# Fitting a minibinder to Lon protease

How can a small protein grip a surface that is partly greasy and partly charged? This site on Lon protease combines strands and helices bearing nonpolar side chains with loops rich in acidic residues. A binder must cover the former while accommodating polar groups that give up water as the surfaces meet.

Target sequence: MSVVTTARLPLFPLNTVLFPGLVLPLNVFEERYRAMMRELLKSDEDEPRRFVVVAIRDGRETAVTGTGMPDPVASAPPAERAPAEGFGPDPIQTFHRVGCIADAATIHERPDGSFEVLATGTTRVRLLSIDASGPYLSAEVEEVTEEPPAEDEADEAGALAEGVLRAFRAYQKRLAGATERSLATGSELPDDPSVVSYLVAAATVLDVPTKQRLLQAPDTATRLREELTLLRRETAVIRHLPSLPAPDLTRAPTHPN

Starting binder, 80 residues: GGFTVKEYLEALLKIMKRNKMDPDSAYFVVIQFFENSIFPIIEDEEEFKRLVKLMKEILKNKNGSFEEIYEMIKKFVESL

In silico complex, binder last:
């Protein structure tokens, strides 16, 4: 039996993937998530205020009332229904099993009781179980680490990172609205393959299932190989289509609406 | 709507302090934070140039302590 450290953390399901190092801005209106923020505020400001972000599986969120229709009725709903509302009878089947811990650096309650939250992704985790007994979902999680590369794998990851960065610069150049900012920063960045792999995953316009596969990759070289393939394909698609709008870049979790 | 560059940098400082990051981890988080979260929201060219300069200075201090990286970001935030 290996010794594995597990933790129980609040669970925040989203329709997006959080990668390590990304900043996640949230506008929190829903009562279960407002309750979560109030609980996080009880921690000392000098201590981490952690929750887990998981992506919702495409097409798995149910159309149960209360998720698509505002209902101001003040009846006392069952506690089980409130925290799992919109996720079906077995919520763990609705979520991807690998997510990311978020550290809520800023939690600001607005006068209307909603919250502005600024968090950042830190560590990948795997969901072990979900607890719906409280005012919001909680999850038991364990950390997911990348395997240290063998010497041959480290050389491959370095070469892949160089190729991925070249492909990413080409991709950005073909995307309507690309600016010199991306090109300027790309040429000056360190060549750390792990950093490149998450940077490209976050910055490429990809659907949620694809971003989830990149998050779940067992190691850096595997993630980079898939990214190289994806970038070449996406660049080819852009070349043969009218200019794509940039709403996916503006609809990242950093921008409400 | 959304957060300003100053607010993002203040959040980064809080995360670095609260997690007591070793230098390698802090360096990694800082680079990803800049590339994925800060640079995409900048509209002003002069602000962009200042932030690229800060990032380059952090990269030159790659082997610096957590405190050195933290102070560089903090002083930049105070100048805003």
């Amino acid at each position: 039996m290996s010794v594995v450290t597990t933790a129980r953390l609040p669970l925040f399901p989203l329709n997006t993937v959080l990668f390590p190092g990304l900043v996640l801005p949230l506008n929190v209106f829903e009562e279960r998530y407002r309750a979560m923020m109030r609980e996080l505020l009880k921690s000392d400001e000098d201590e981490p205020r952690r929750f887990v972000v998981v992506a919702i599986r495409d097409g798995r969120e149910t159309a149960v009332t209360g998720t698509g229709m505002p209902d101001p009725v003040a009846s006392a709903p069952p506690a089980e229904r409130a925290p799992a509302e919109g996720f079906g009878p077995d919520p763990i089947q609705t979520f991807h099993r690998v997510g990311c811990i978020a550290d809520a650096a800023t939690i600001h309650e607005r006068p209307d009781g909603s919250f502005e939250v600024l968090a950042t992704g830190t560590t990948r985790v795997r969901l072990l179980s979900i607890d719906a007994s409280g005012p919001y979902l909680s999850a038991e999680v364990e950390e997911v680490t990348e395997e240290p590369p063998a010497e041959d794998e480290a050389d491959e990851a370095g070469a892949l990172a160089e190729g991925v960065l070249r492909a990413f610069r080409a991709y950005q150049k073909r995307l309507a609205g690309a600016t010199e900012r991306s090109l300027a920063t790309g040429s000056e960045l360190p060549d750390d393959p792990s950093v490149v792999s998450y940077l490209v995953a976050a910055a490429t316009v990809l659907d949620v299932p694809t971003k989830q596969r990149l998050l779940q990759a067992p190691d850096t070289a595997t993630r980079l190989r898939e990214e190289l393939t994806l970038l070449r394909r996406e660049t080819a698609v852009i070349r043969h289509l009218p200019s794509l709008p940039a709403p996916d870049l503006t609809r990242a979790p950093t921008h409400p609406n | 709507g959304g957060f300003t560059v100053k607010e993002y940098l203040e959040a980064l400082l809080k995360i670095m302090k609260r997690n007591k990051m070793d230098p390698d981890s802090a360096y990694f988080v800082v680079i990803q934070f800049f590339e994925n979260s800060i640079f995409p929201i900048i509209e002003d060219e002069e602000e962009f140039k200042r932030l690229v300069k800060l990032m380059k200075e952090i990269l030159k201090n790659k082997n610096g302590s957590f405190e050195e990286i933290y102070e560089m970001i903090k002083k930049f935030v105070e100048s805003l």

Every structure and binding outcome here is computed rather than measured. Each variant is compared with its parent, the best design so far.

## Phenylalanine 3 to isoleucine

This variant is predicted to be a looser binder than the parent. The binder's Phe3, in a loop before helix 1, rests against target Pro25, Glu116, Val117 and Leu118. Branched isoleucine may cover this strand surface less well than a flat ring, but the variant has no reliable pose to check. Phe3 stays.

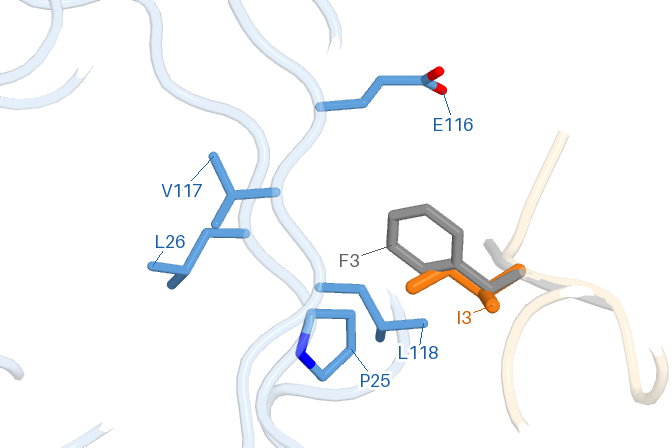
Phenylalanine 3 (gray) to isoleucine (orange), overlaid on the parent's pose, with target Pro25, Glu116, Val117 and Leu118 in blue. The close-ups each come from a single predicted structure, whose polar contacts are dashed; the text counts only contacts that most of the models share.

## Phenylalanine 28 to leucine

With leucine here, the binder is predicted to hold the target more tightly. On helix 2, Phe28 meets target Ser194, Val195 and Tyr198. Leu28 gives up Ser194 but adds Pro20, Gly21 and Leu199, which binder Ile31 now also reaches. The smaller side chain seems to settle better between the target's loop and helix. This variant becomes the parent.

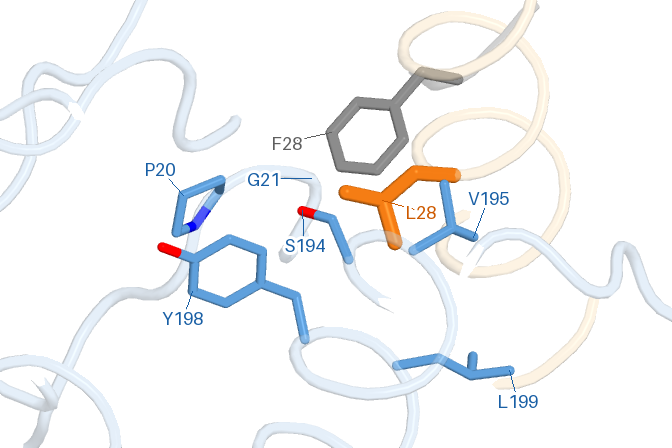
Phenylalanine 28 to leucine, with target Pro20, Gly21, Val195, Tyr198 and Leu199.

## Phenylalanine 3 to methionine

The predicted effect of this substitution is strongly negative. In the current parent, Phe3 lies on target Thr106, Glu116, Val117 and Leu118. Methionine is nonpolar but flexible, and may be a poor substitute for a rigid ring. Its contacts are unknown because the variant cannot be placed confidently, and Phe3 is retained.

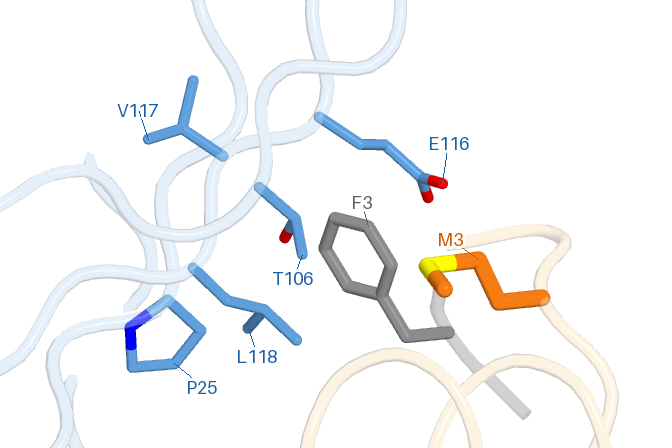
Phenylalanine 3 to methionine, with target Thr106, Glu116, Val117 and Leu118.

## Glutamate 35 to arginine

Where arginine replaces this glutamate, modelled affinity slips. Glu35, on binder helix 2, hydrogen-bonds to target Thr185, including its backbone. A carboxylate accepts hydrogen bonds whereas arginine donates them, so the substitution plausibly breaks that pairing. No dependable pose emerges to confirm this, and Glu35 stays.

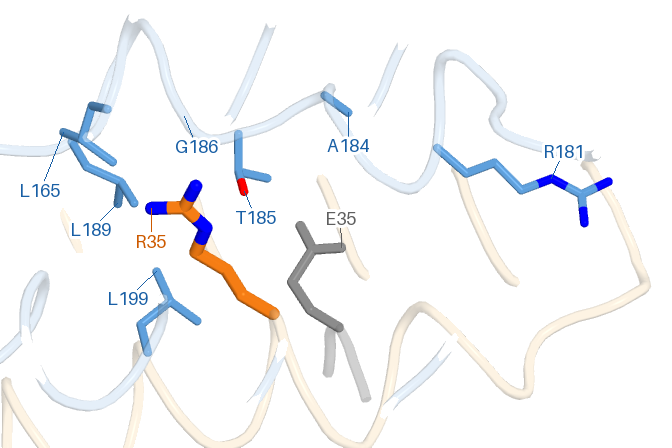
Glutamate 35 to arginine, with target Arg181, Ala184, Thr185 and Leu189.

## Arginine 18 to asparagine and isoleucine 42 to glutamine

Together, these substitutions are computed to be unfavorable. Arg18, on binder helix 1, forms a salt bridge with target Asp103 and hydrogen-bonds to the backbone of Glu45, Glu47 and Ala104, despite lying near positive Arg49. Short, neutral Asn18 merely touches Asp46. In a binder loop, Gln42 keeps Ile42's backbone hydrogen bond to target Arg181. Losing the arginine network is the likelier cause, though the pair cannot be separated. Neither is kept.

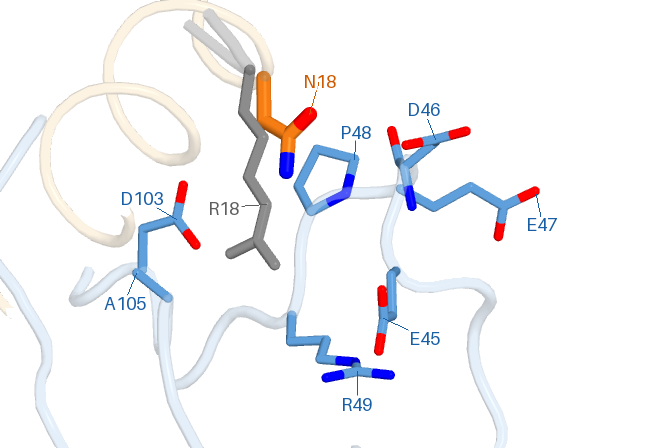
Arginine 18 to asparagine, with target Glu45, Asp46, Glu47, Arg49 and Asp103.

## Glutamate 43 to lysine

Given this charge reversal, the variant is expected to surpass the parent. Both side chains, in the loop after helix 2, only graze target Arg181, while binder Val29 gains contact with target Thr120. The local contacts do not explain the gain, although added positive charge may suit a generally acidic target. Lys43 is carried forward.

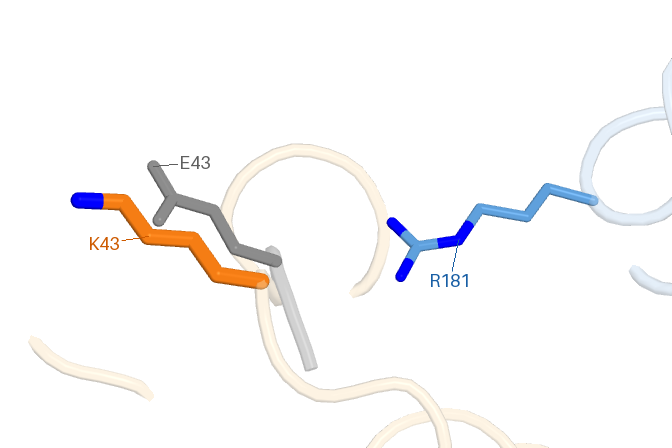
Glutamate 43 to lysine, with target Arg181.

## Lysine 14 to arginine and phenylalanine 33 to tryptophan

This variant is predicted to bind more tightly than the parent. On helix 1, Arg14 preserves lysine's hydrogen bond to the backbone of target Ala105 and adds another to Thr106. On helix 2, Trp33 retains phenylalanine's contacts with target Val23 and Thr120, extends to Leu118 and hydrogen-bonds to Thr120. Tryptophan offers a broad ring with an NH donor, a sensible match for strands mixing nonpolar and hydroxyl groups. Either substitution could be responsible, and both are kept.

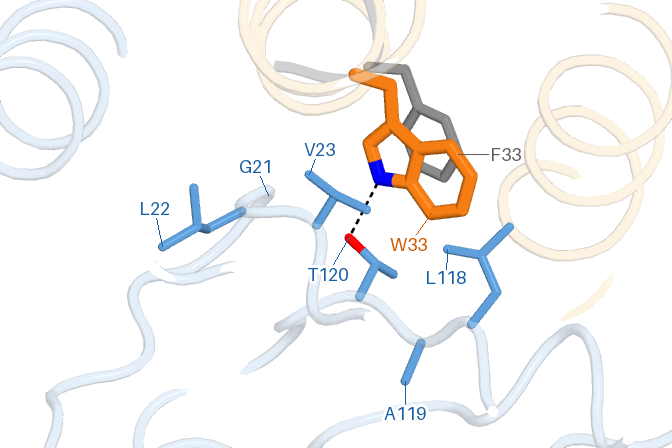
Phenylalanine 33 to tryptophan, with target Val23, Leu118 and Thr120.

## Leucine 28 to tryptophan

Here the binder is predicted to hold the target more loosely. Trp28 keeps target Val195 and reaches Pro190, but loses leucine's contacts with Pro20, Gly21, Tyr198 and Leu199. A new salt bridge from binder Lys62 to target Asp191 apparently cannot compensate. Since leucine also outperforms phenylalanine, this niche seems ill suited to bulky rings. Leu28 stays.

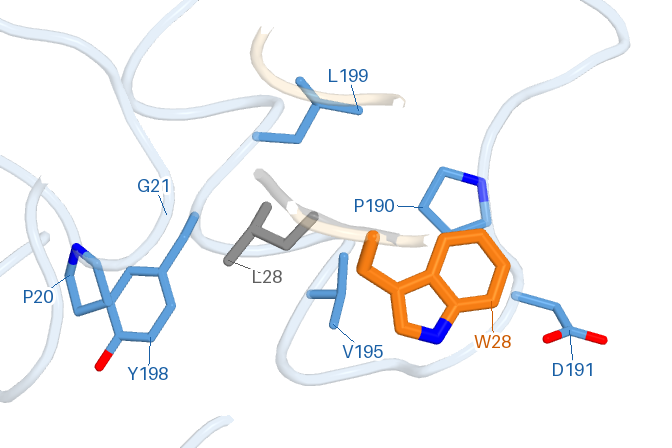
Leucine 28 to tryptophan, with target Pro20, Gly21, Pro190, Val195, Tyr198 and Leu199.

## Aspartate 24 to glutamine

The computed effect on binding is positive. Asp24, on binder helix 2, touches target Val195 and sits against Asp192, bringing negative charges together. Gln24 loses Val195 but still meets Asp192. Relief of repulsion is the likely benefit, since glutamine is polar but uncharged. It joins the parent.

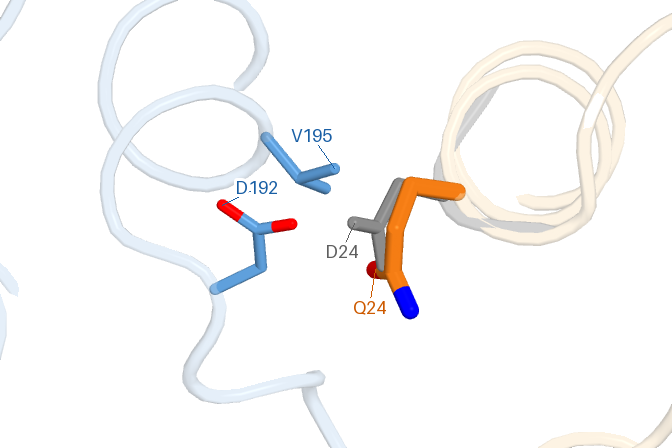
Aspartate 24 to glutamine, with target Asp192 and Val195.

## Phenylalanine 3 to leucine

With this substitution, predicted affinity falls. Leu3 touches only target Thr106, giving up Glu116, Val117 and Leu118. The hydrogen bonds from binder Gly2 to target Glu116 and from binder Arg14 to target Thr106 also disappear. Taken with isoleucine and methionine, this suggests that the ring's shape matters beyond its greasiness. Phe3 remains.

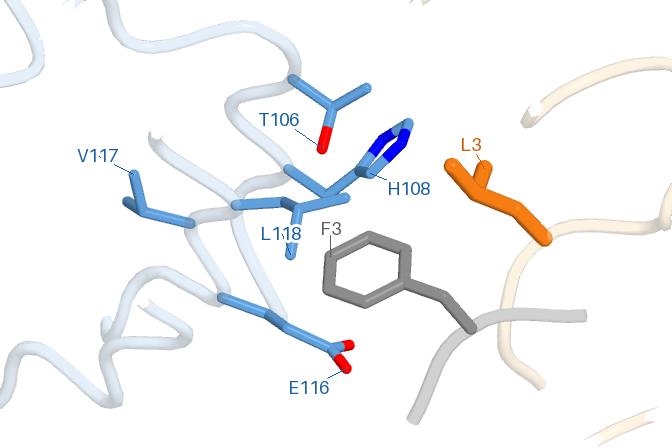
Phenylalanine 3 to leucine, with target Thr106, Glu116, Val117 and Leu118.

## Isoleucine 42 to threonine

Threonine here is modelled as unfavorable. The binder loop keeps its backbone hydrogen bond to target Arg181. Elsewhere, binder Val29 loses target Thr120, while binder Gln24 and Gln32 gain hydrogen bonds to target Asp192 and Pro20, respectively. These mixed changes offer no clear explanation, and the parent is unchanged.

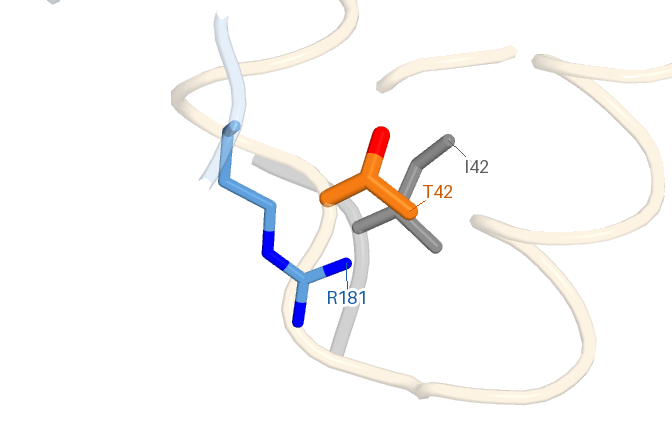
Isoleucine 42 to threonine, with target Arg181.

## Phenylalanine 39 to isoleucine

This variant is expected to fall short of the parent. Phe39, just beyond helix 2, leans on target Thr185 and hydrogen-bonds through its backbone to Arg181. Ile39 loses both interactions and only brushes Arg181. Branching close to the backbone may shift the loop, or the shorter side chain may simply not reach. Phe39 is kept.

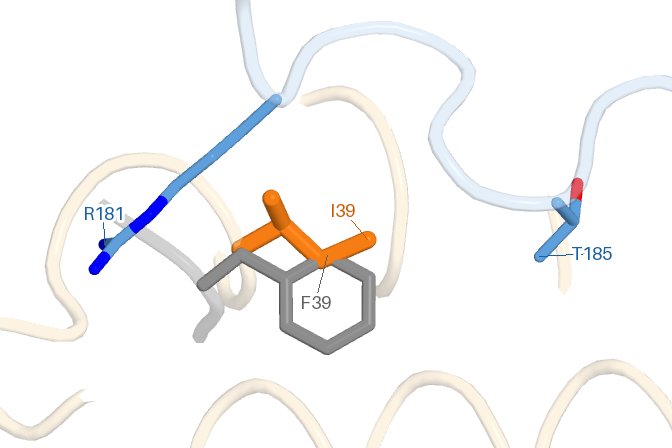
Phenylalanine 39 to isoleucine, with target Arg181 and Thr185.

## Isoleucine 42 to alanine

The alanine variant is modelled as a tighter binder than the parent. Yet Ala42 loses the backbone hydrogen bond to target Arg181 and makes no lasting target contact, so the contacts do not account for the improvement. Isoleucine, threonine and glutamine all make that bond, which therefore seems dispensable. A small side chain may let the loop settle more comfortably. Ala42 is carried forward.

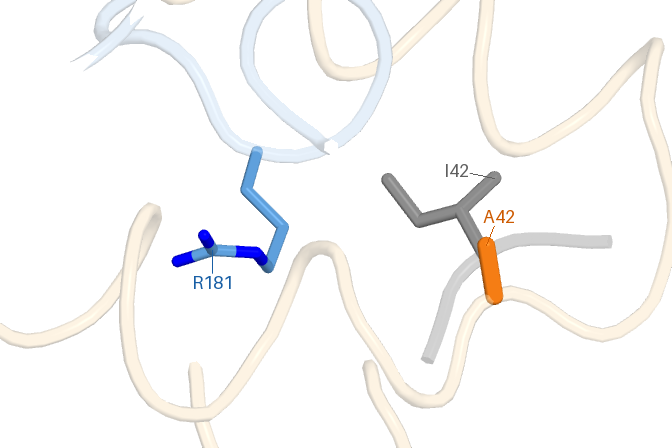
Isoleucine 42 to alanine, with target Arg181.

## Tyrosine 27 to tryptophan and tryptophan 33 to isoleucine

With both helix 2 substitutions, the binder is predicted to bind far more loosely. Trp27 extends tyrosine's contact with target Pro190 to Glu188 and Leu189. Ile33 keeps only target Val23, losing Leu118 and Thr120, including the hydrogen bond. Binder Phe3 also leaves Leu118. Uncovering this strand surface looks costly, though this variant alone cannot apportion the loss. Neither substitution is kept.

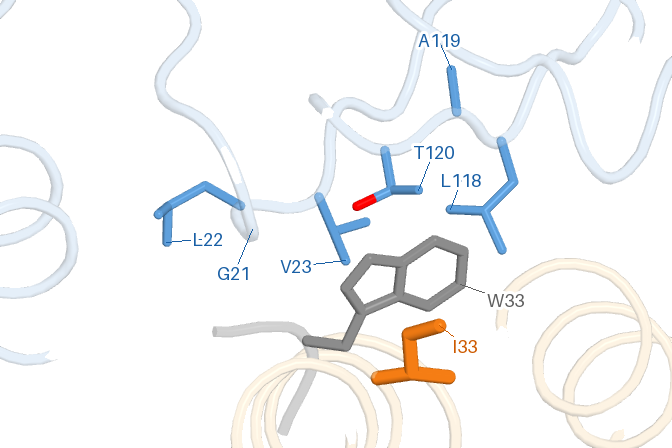
Tryptophan 33 to isoleucine, with target Val23, Leu118 and Thr120.

## Tyrosine 27 to tryptophan

On its own, this substitution has a negative predicted effect. Trp27 touches only target Pro190, as tyrosine does, while binder Glu35 loses contact with target Leu183 and its hydrogen bond to the Ala184 backbone. The larger ring may disturb how helix 2 sits. The loss is smaller than for the preceding pair, suggesting that Ile33 adds a penalty there. Tyr27 stays.

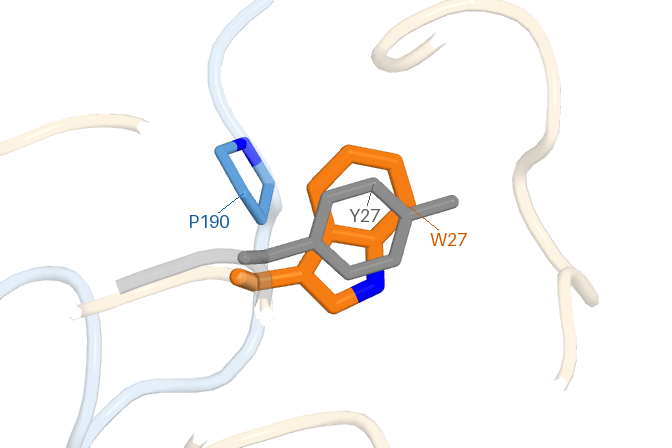
Tyrosine 27 to tryptophan, with target Pro190.

## What this target wants from a binder

The best design is the variant that introduces Ala42, and it also carries Arg14, Gln24, Leu28, Trp33 and Lys43. It is predicted to bind far better than the starting design, with a confidently modelled interface.

Final binder: GGFTVKEYLEALLRIMKRNKMDPQSAYLVVIQWFENSIFPIAKDEEEFKRLVKLMKEILKNKNGSFEEIYEMIKKFVESL

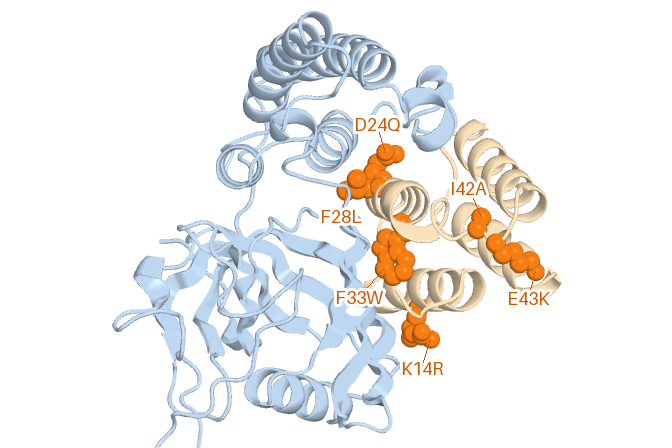
The final complex, with the target pale blue, the binder pale orange and the substituted side chains as orange spheres.

The predictions favor aromatic cover on the target's strands, with binder Phe3 over Glu116 to Leu118 and binder Trp33 across Val23, Leu118 and Thr120. Between target Pro20 and the helix bearing Val195, Tyr198 and Leu199, they favor a compact leucine at binder position 28.

Around these anchors, the favored design places Arg18 against target Asp103 and nearby backbone, and Arg14 against target Ala105 and Thr106, though neither arginine is tested alone. Binder Glu35 accepts a hydrogen bond from the target loop at Ala184, and neutral Gln24 sits beside target Asp192. In the loop after helix 2, the predictions prefer Phe39, Ala42 and Lys43, the last two for reasons that remain unclear.

They argue against aliphatic replacements at binder positions 3 and 39, and probably 33. They also disfavor tryptophan at 27 or 28, arginine at 35, threonine at 42, and a negative charge facing target Asp192.